# Reshaping a nanobody against an oomycete dynein light chain

The surface this nanobody covers is one face of a dynein light chain from Oomycota: a helix carrying both acidic and nonpolar side chains, the end of a second helix, and a loop leading into a strand.

Target: MSKAVKKDDVTVGALRIVHKDSSKEMEDLIVNSATNALKAYYKGEKNHFTEVAQQIKKELEDANDGCWHVVVGKSFGSFVTHEVKKMVYFFLGQIGFLVFRHG

Starting nanobody: EVQLAESGGGLVEPGGSLRLSCAASGRTSSIRTMGWGRQAPGKQRELVATISSSGSPLYVDSVKGRFTISRDNAKNTVYLQMNSLKPEDTAVYYCNALFYFPGGTVSLSWGQGTQVTVSS

Predicted starting complex, target first:
């Protein structure tokens, strides 16, 4: 190996999509963003799920206009209104993510 | 694991252009998305662009119309063409890849970064 690349990968668990109404492009961005934010949490760079949600919200709003909403937790019920093709509800391991645009 | 190596950074005048490359190696068949982030001194790393497995890009508003992300799946390489560069684009640019481990777990790797400096 000629040049070291960072290899301290913390895994975030298996992806399980519970429900979606989203384009593939938005789903991929959402999962990328959530994975990055949850890794930061497991590495101790973030200390609260609110910080995880905040990072995801910021990244989505930087890339897509409108108001994004993010809920992160092990267990929650939800019933929300969302824009067409702008919602994904999924798990990374035991951590659930509800991500949607509305407003 | 997926290893990422960025190249193409440098010093350029305002209004100039640079093309960044990021080559992936290792378990490249498991890569789902690739993208670019950047970190300016004293700031948090921020998203710049992502590109899906289907080749569809998304950009943050601050670079739309100036930057173009593309990928060559045969070479497992992502590119960032940066035009009309401004001093505020000065940062270390990092490539990332979202990928699966065997068993379905997901992870994301970042490269080591390449410096882009825009100054007169």
């Amino acid at each position: 190996m000629s040049k070291a690349v960072k290899k301290d990968d913390v895994t975030v668990g298996a992806l399980r999509i519970v429900h979606k109404d989203s384009s593939k492009e938005m789903e991929d961005l959402i999962v990328n963003s959530a994975t990055n934010a949850l890794k930061a949490y497991y590495k101790g760079e973030k200390n609260h799920f609110t910080e995880v949600a905040q990072q995801i919200k910021k990244e989505l709003e930087d890339a897509n206009d409108g108001c994004w909403h993010v809920v992160v937790g092990k267990s929650f019920g939800s019933f929300v209104t969302h824009e067409v093709k702008k919602m994904v509800y999924f798990f990374l391991g035991q951590i659930g993510f509800l991500v949607f645009r509305h407003g | 694991e997926v290893q990422l190596a960025e190249s193409g950074g440098g010093l350029v005048e305002p209004g100039g252009s640079l093309r960044l490359s990021c080559a992936a190696s290792g378990r490249t068949s498991s890569i789902r998305t690739m993208g670019w982030g950047r970190q300016a001194p004293g700031k948090q790393r921020e998203l710049v662009a992502t590109i899906s497995s289907s080749g569809s890009p998304l950009y943050v508003d601050s670079v739309k119309g100036r930057f173009t992300i593309s990928r060559d799946n045969a070479k497992n390489t992502v590119y960032l063409q940066m035009n009309s560069l401004k001093p505020e684009d000065t940062a270390v640019y990092y490539c990332n890849a979202l990928f699966y481990f065997p068993g379905g777990t997901v992870s994301l790797s970042w490269g080591q970064g390449t410096q882009v400096t825009v100054s007169s």

Structures and binding effects here all come from a prediction model, not from experiments. Numbering runs sequentially along each chain, without an antibody scheme. Replacements are in the binder, and the residues they contact are the target's. Each mutant is built on, and compared with, the best design so far.

## Ser53Arg + Leu98Val + Phe99Gly + Leu108Ile

In CDR3, Leu98 rests on target Val31, Asn32 and Thr35, Leu108 meets Asn32 and hydrogen-bonds through backbone to Lys39, and Phe99 has no lasting contact. CDR2's Ser53 grazes Lys24 and Asp28. What comes of replacing all four?

The mutant is predicted to bind much more weakly, and the model cannot place it reliably. Branching nearer the backbone may spoil the fit at both leucine positions, though any of the four could be responsible.

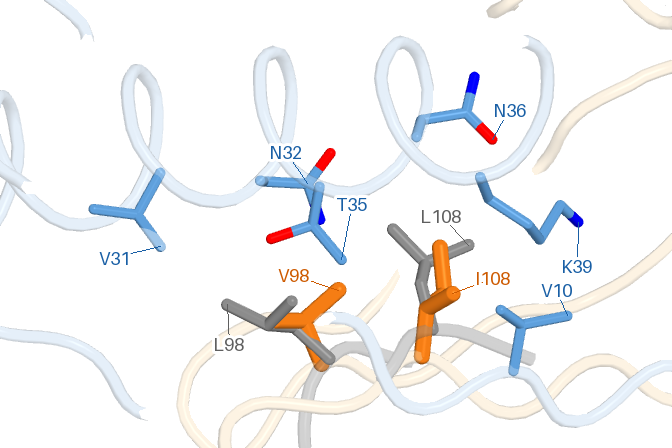
Leu108Ile and Leu98Val near target Val31, Asn32 and Thr35, with old side chains gray, new ones orange and target residues blue. Only one of the repeated predictions is pictured each time, with dashes for its possible hydrogen bonds; the text follows the consensus of the predictions, so the two can differ.

## Thr33Ala + Tyr100Phe

CDR1's Thr33 brushes target Asp28 and Asn32, while CDR3's Tyr100 just reaches Leu15. Does removing their hydroxyls matter?

Predicted binding is about the same, so neither replacement is kept. Ala33 sits against Asp28, Phe100 against Leu15, and binder Val106 reaches Leu92. Both hydroxyls seem dispensable.

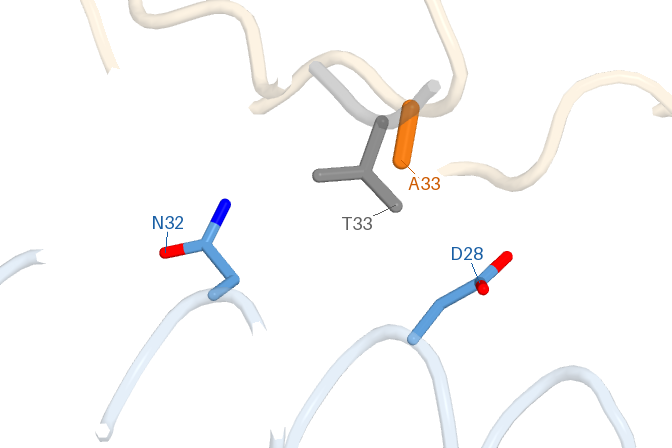
Thr33Ala beside target Asp28 and Asn32.

## Leu98Tyr + Ser107Ala

Leu98 lies on the target helix, and CDR3's Ser107 skims Asp9, Val10, Thr11, Thr35 and Lys39. How do a ring and a methyl group fare here?

Much weaker binding is predicted, with no dependable pose. Tyrosine may be too large for the space by Val31, or the serine hydroxyl may be missed.

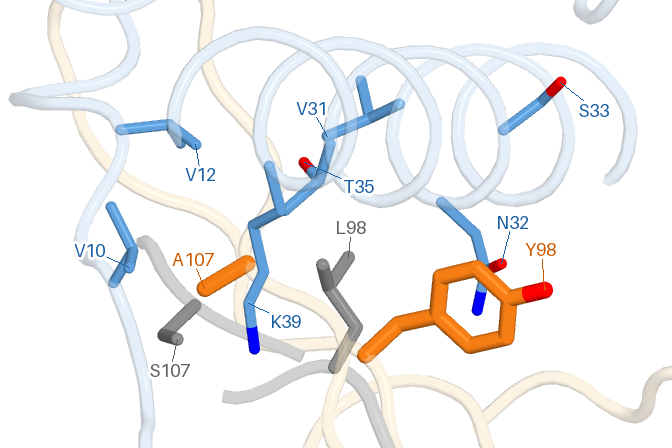
Leu98Tyr and Ser107Ala, overlaid on the earlier design's pose, near target Val10, Val31 and Thr35.

## Thr33Lys + Phe99Met

Thr33 lies at the edge of target Asp28 and Asn32, and Phe99 has no regular partner. What do two long, flexible side chains do?

This mutant is expected to bind far more weakly, and its position is uncertain. Lysine might seem to suit Asp28, but it could be crowded there, or Phe99 may support its own loop.

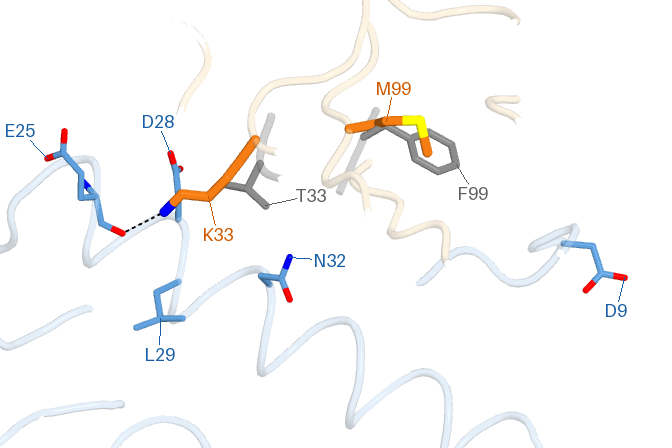
Thr33Lys and Phe99Met with target Asp28, Leu29 and Asn32.

## Arg32Asn + Leu98His

CDR1's Arg32 sits near the like-charged target Lys24, and Leu98 covers Val31, Asn32 and Thr35. What happens with neutral, polar residues at both?

The model predicts much weaker binding and settles on no pose. Valine, tyrosine and histidine at 98 now share this result, suggesting a need for leucine's shape, although none is tested alone.

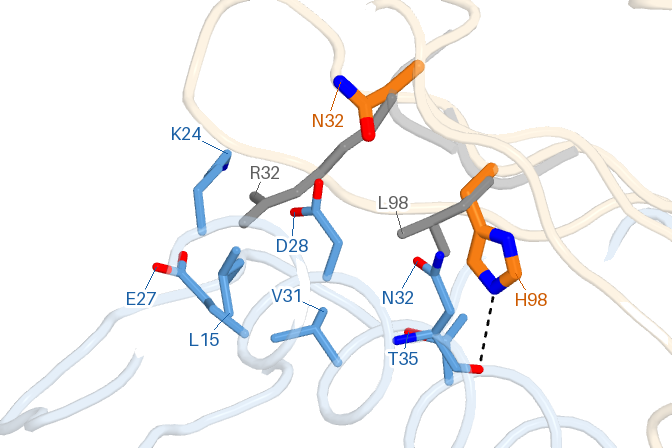
Leu98His and Arg32Asn near target Lys24, Asp28 and Val31.

## Leu58Phe + Tyr59Ala

In CDR2, Leu58 leans on target Glu25 and Leu29, while Tyr59 grazes Asp62 and Ala63. Can the aromatic ring move over by one position?

The mutant is predicted to bind more weakly. Phe58 keeps Leu29 and gains Ala63 but leaves Glu25, and Ala59 only skims Ala63. The ring may fit less well at 58, or be needed at 59.

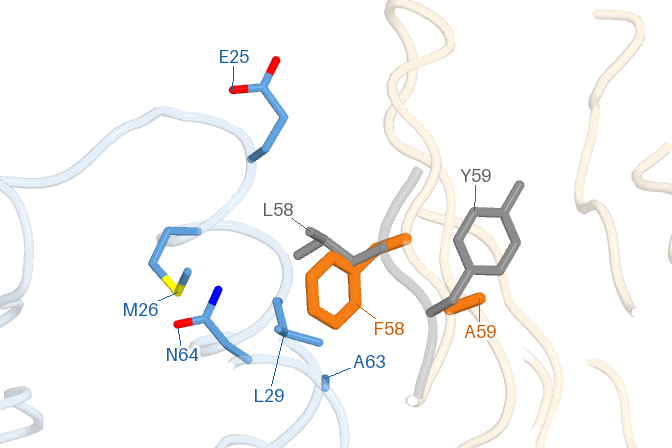
Leu58Phe and Tyr59Ala with target Glu25, Leu29 and Ala63.

## Ser54Glu + Ser56Asn

In CDR2, Ser54 brushes target Glu25, and Ser56 both touches and hydrogen-bonds to it. What follows from an acid and an amide?

Tighter binding is predicted, making this the best design so far. Glu54 lightly meets Lys24, and Asn56 lies against Glu25 without the hydrogen bond. Attraction to the lysine may help, but these contacts explain little.

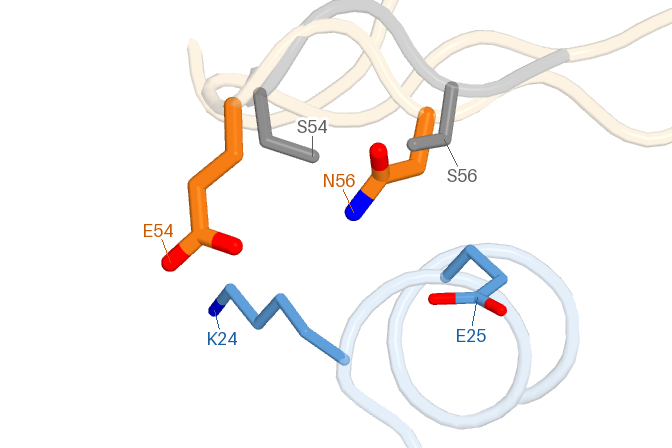
Ser56Asn and Ser54Glu beside target Lys24 and Glu25.

## Ser107Trp + Leu108Tyr

Ser107 now hydrogen-bonds to the backbone of target Val10, while Leu108 retains Asn32 and its bond to Lys39. How does this stretch respond to aromatics?

It is predicted to bind much more weakly, with no trustworthy placement. The rings probably crowd the space between the target's loop and helix.

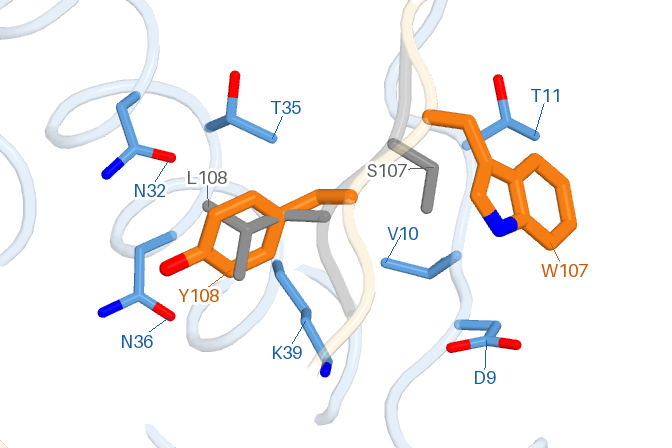
Leu108Tyr and Ser107Trp near target Val10, Asn32 and Lys39.

## Thr33Leu + Ser52Ile + Gly104Gln + Ser107Asp

Thr33 now rests on target Asp28, and Ser107 bonds to Val10. CDR2's Ser52 skims Glu25 and Asp28, and CDR3's Gly104 skims Gly13, Ala14 and Leu15. What does enlarging all four do?

The mutant is expected to bind more weakly. Yet Leu33 spans Asp28 and Asn32, Ile52 presses on Glu25 and Asp28, Gln104 pairs backbones with Leu15, and Asp107 forms a salt bridge with Lys39. Binder Leu47, Leu58 and Leu98 lose Glu59, Met26 and Thr35, respectively, so the gains may come at the expense of fit elsewhere.

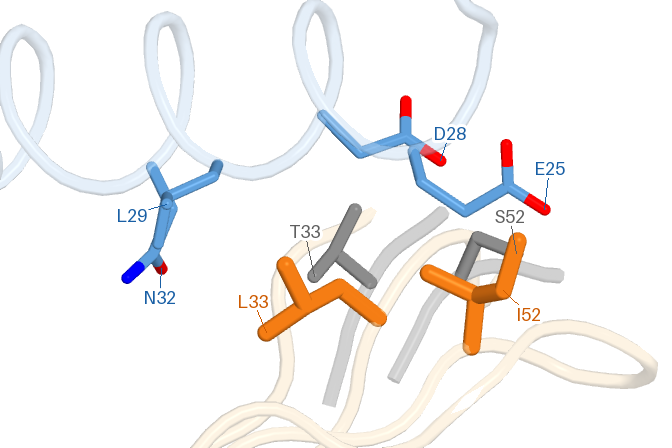
Thr33Leu and Ser52Ile with target Glu25, Asp28 and Asn32.

## Glu54Trp + Ser107Tyr

Glu54 just reaches target Lys24, and Ser107 holds Val10's backbone. What if both become aromatic?

Predicted binding is far weaker, and the pose is unresolved. As with tryptophan, a ring at 107 may not fit, and losing the acid at 54 could add to the cost.

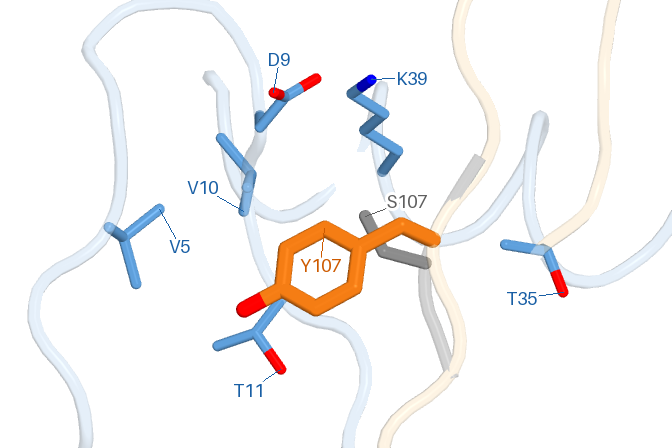
Ser107Tyr near target Val10, Thr11 and Lys39.

## Asn56Arg + Leu58Lys

Asn56 touches target Glu25, and Leu58 now covers Glu25, Met26 and Leu29. How do positive charges fare beside this glutamate?

The mutant is predicted to bind much more weakly and has no reliable pose. Lysine is probably a poor partner for the nonpolar Met26 and Leu29, whatever Glu25 offers.

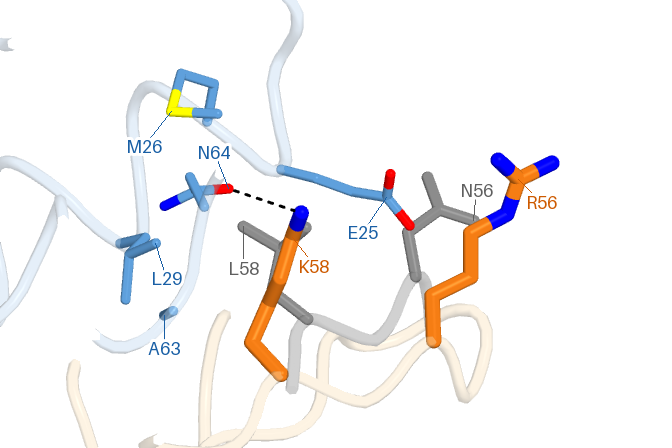
Leu58Lys and Asn56Arg near target Glu25, Met26 and Leu29.

## Phe101Asn + Leu108Lys

CDR3's Phe101 lies against target Thr11, and Leu108 against Asn32, with its bond to Lys39. What happens when both turn polar?

Far weaker binding is expected, and the model cannot position the mutant. Lys108 might be repelled by Lys39, but the isoleucine and tyrosine mutants suggest that leucine's shape matters too.

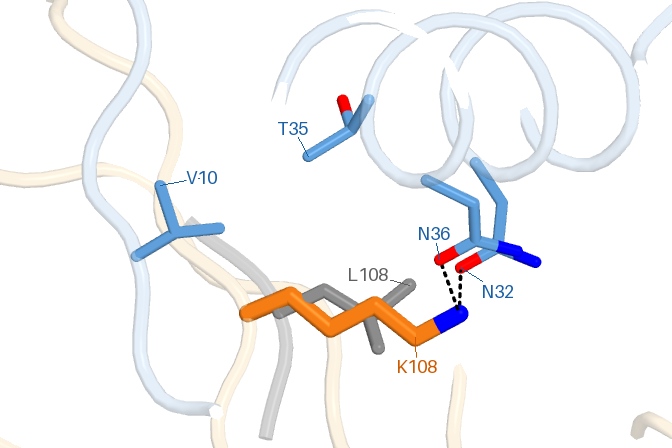
Leu108Lys near target Asn32, Thr35 and Asn36.

## Glu54Arg + Leu58Ala

Glu54 brushes target Lys24, and Leu58 spans Glu25, Met26 and Leu29. What is the effect of reversing one's charge and shortening the other?

This mutant is predicted to bind much more weakly, without a dependable pose. Alanine likely leaves Leu29 uncovered, and arginine may repel Lys24.

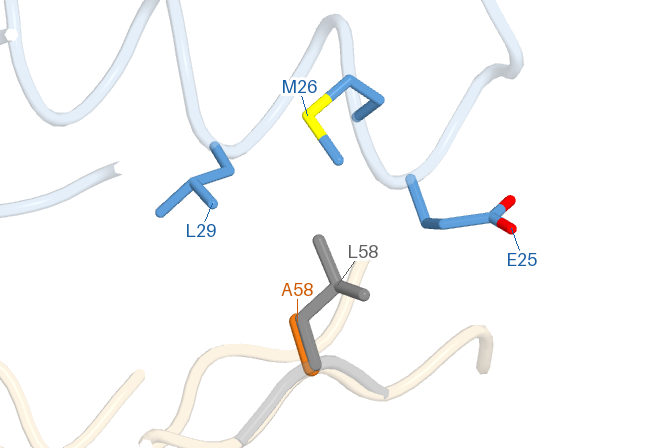
Leu58Ala, overlaid on the earlier design's pose, with target Glu25, Met26 and Leu29.

## Thr33Leu + Ser107Asp

Thr33 touches target Asp28, and Ser107 bonds to Val10's backbone. How do these replacements behave without Ser52Ile and Gly104Gln?

The pair is predicted to bind more tightly and joins the best design so far. Leu33 again covers Asp28 and Asn32, and Asp107 pairs with Lys39. These gains apparently outweigh binder Leu58 trading Glu25 and Met26 for Ala63, and Leu98 leaving Thr35. The earlier setback thus points to Ser52Ile, Gly104Gln or both.

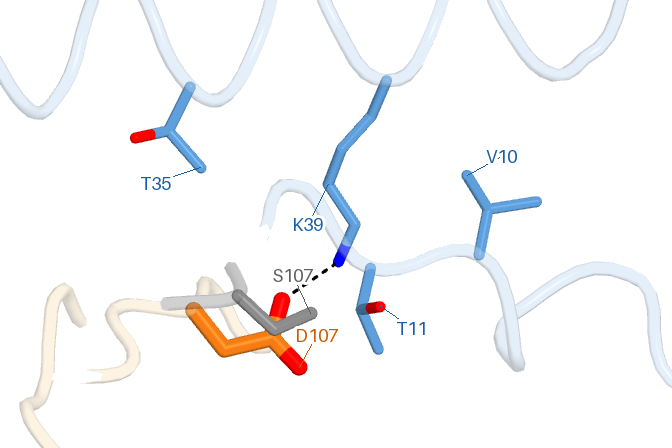
Ser107Asp with target Val10, Thr35 and Lys39.

## Ser53Gly + Tyr100His

Ser53 now has no steady partner, while Tyr100 rests on target Leu15. Does making both smaller change anything?

Predicted binding is essentially unchanged, and the pair is set aside. Gly53 stays clear of the target, and His100 only grazes Leu15 and Val31. Close contact at 100 seems optional.

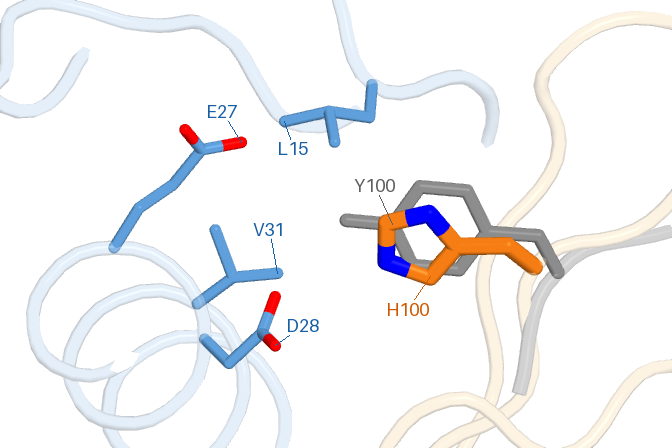
Tyr100His near target Leu15 and Val31.

## Tyr59Trp + Val106Thr

Tyr59 skims target Asp62 and Ala63. CDR3's Val106 sits against Leu15 and hydrogen-bonds backbone to backbone with Gly13. What do a larger ring and a hydroxyl bring?

The model predicts much weaker binding. Trp59 keeps the same light contacts, but Thr106 loses the backbone bond and only brushes Gly13, Leu15, Val31 and Leu92. A hydroxyl in this greasy patch is the likelier cause, despite threonine's similar shape.

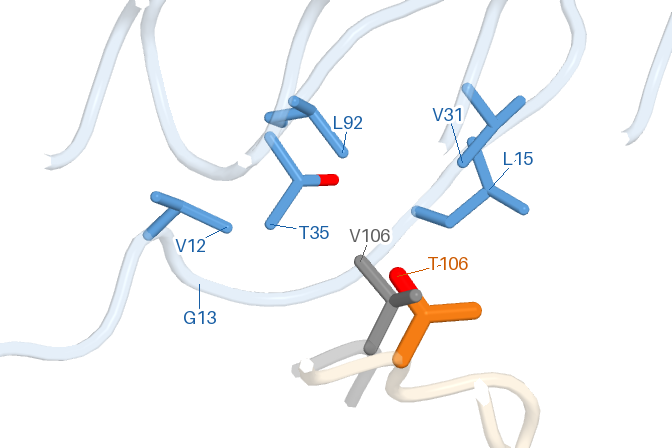
Val106Thr among target Gly13, Leu15, Val31 and Leu92.

## Tyr59Arg + Gly104Ser

Tyr59 grazes target Asp62 and Ala63, and Gly104 now shares a backbone hydrogen bond with Leu15. How do arginine and serine compare?

The mutant is expected to bind more weakly. Ser104 keeps the bond, while Arg59 skims Ala63 without pairing with Asp62. Every mutant lacking Tyr59 is predicted to be weaker, so it may support the binder's own structure.

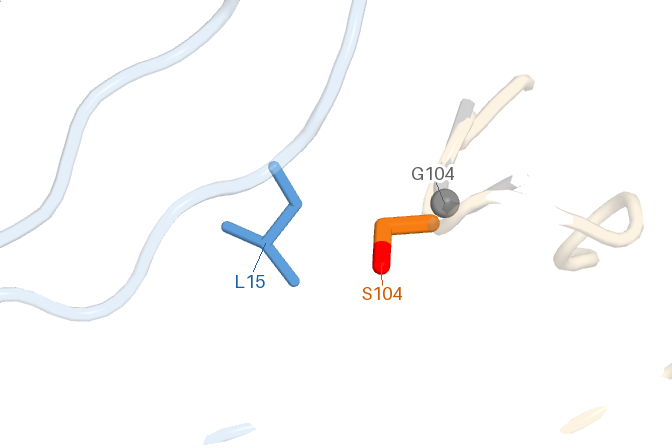
Gly104Ser beside target Leu15.

## Tyr100Ile + Phe101Gly + Gly104Asp + Thr105Leu

Tyr100 rests on target Leu15, Gly104 bonds to its backbone, Phe101 now lacks a steady contact, and Thr105 brushes Gly13 and Ala14. What comes of rebuilding this part of CDR3?

Tighter binding is predicted, and all four are kept. Leu105 lies against Gly13 and Ala14, Asp104 preserves the backbone bond, Ile100 only grazes Leu15, and Gly101 has no lasting partner. Leucine's added contact is a plausible reason, but no mutant isolates it.

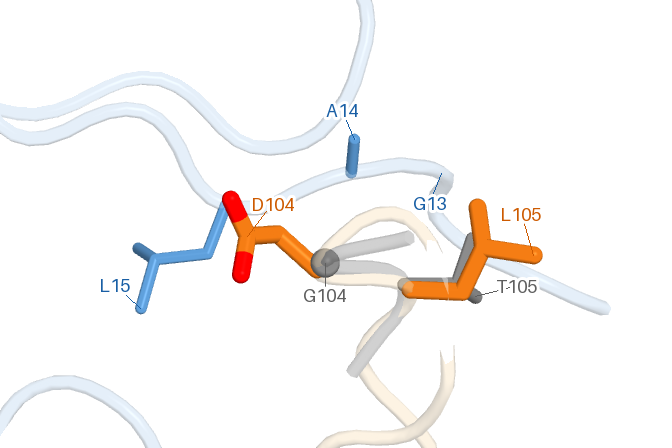
Gly104Asp and Thr105Leu along target Gly13, Ala14 and Leu15.

## What does this target want from a binder?

The best design overall carries Thr33Leu + Ser54Glu + Ser56Asn + Tyr100Ile + Phe101Gly + Gly104Asp + Thr105Leu + Ser107Asp. It is predicted to bind far more tightly than the start, with a confidently modelled interface.

Final nanobody: EVQLAESGGGLVEPGGSLRLSCAASGRTSSIRLMGWGRQAPGKQRELVATISSEGNPLYVDSVKGRFTISRDNAKNTVYLQMNSLKPEDTAVYYCNALFIGPGDLVDLSWGQGTQVTVSS

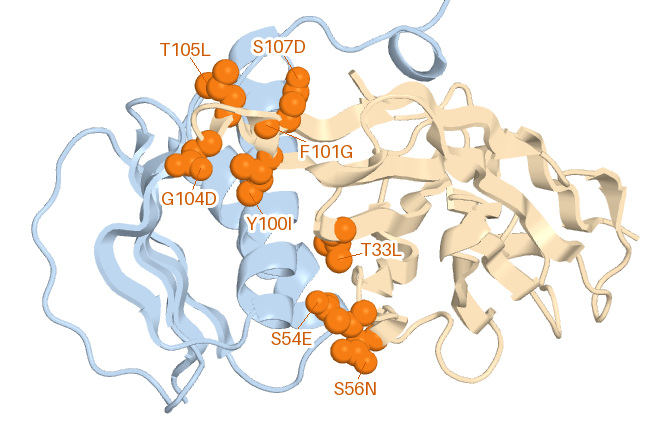
The final complex, with the target pale blue, the binder pale orange and side chains that differ from the start as orange spheres.

The predictions favor leucines along the target helix: binder Leu33 on Asp28 and Asn32, Leu58 on Leu29, Leu98 on Val31 and Asn32, and Leu108 on Asn32, Thr35 and Asn36. Beside the helix, binder positions 104 and 106 pair backbones with target Leu15 and Gly13. Nonpolar side chains suit this stretch, with Leu105 over Gly13 and Ala14, and Val106 against Leu15, Thr35 and Leu92.

Polar partners complete the modelled interface. Binder Asp107 pairs with target Lys39, Arg32 with Glu27 and Asp28, Asn56 with Glu25, and Asn96 with Asn32, while framework Val60 and Asp61 hold Asp62. Position 100 tolerates several side chains.

The predictions disfavor aromatics at binder position 107, a hydroxyl at 106, and replacing Leu58, Tyr59, Leu98 or Leu108. Every mutant adding lysine or arginine is also predicted to bind more weakly, despite the target's acidic patches. Because replacements always come in groups, these preferences for single positions remain inferences.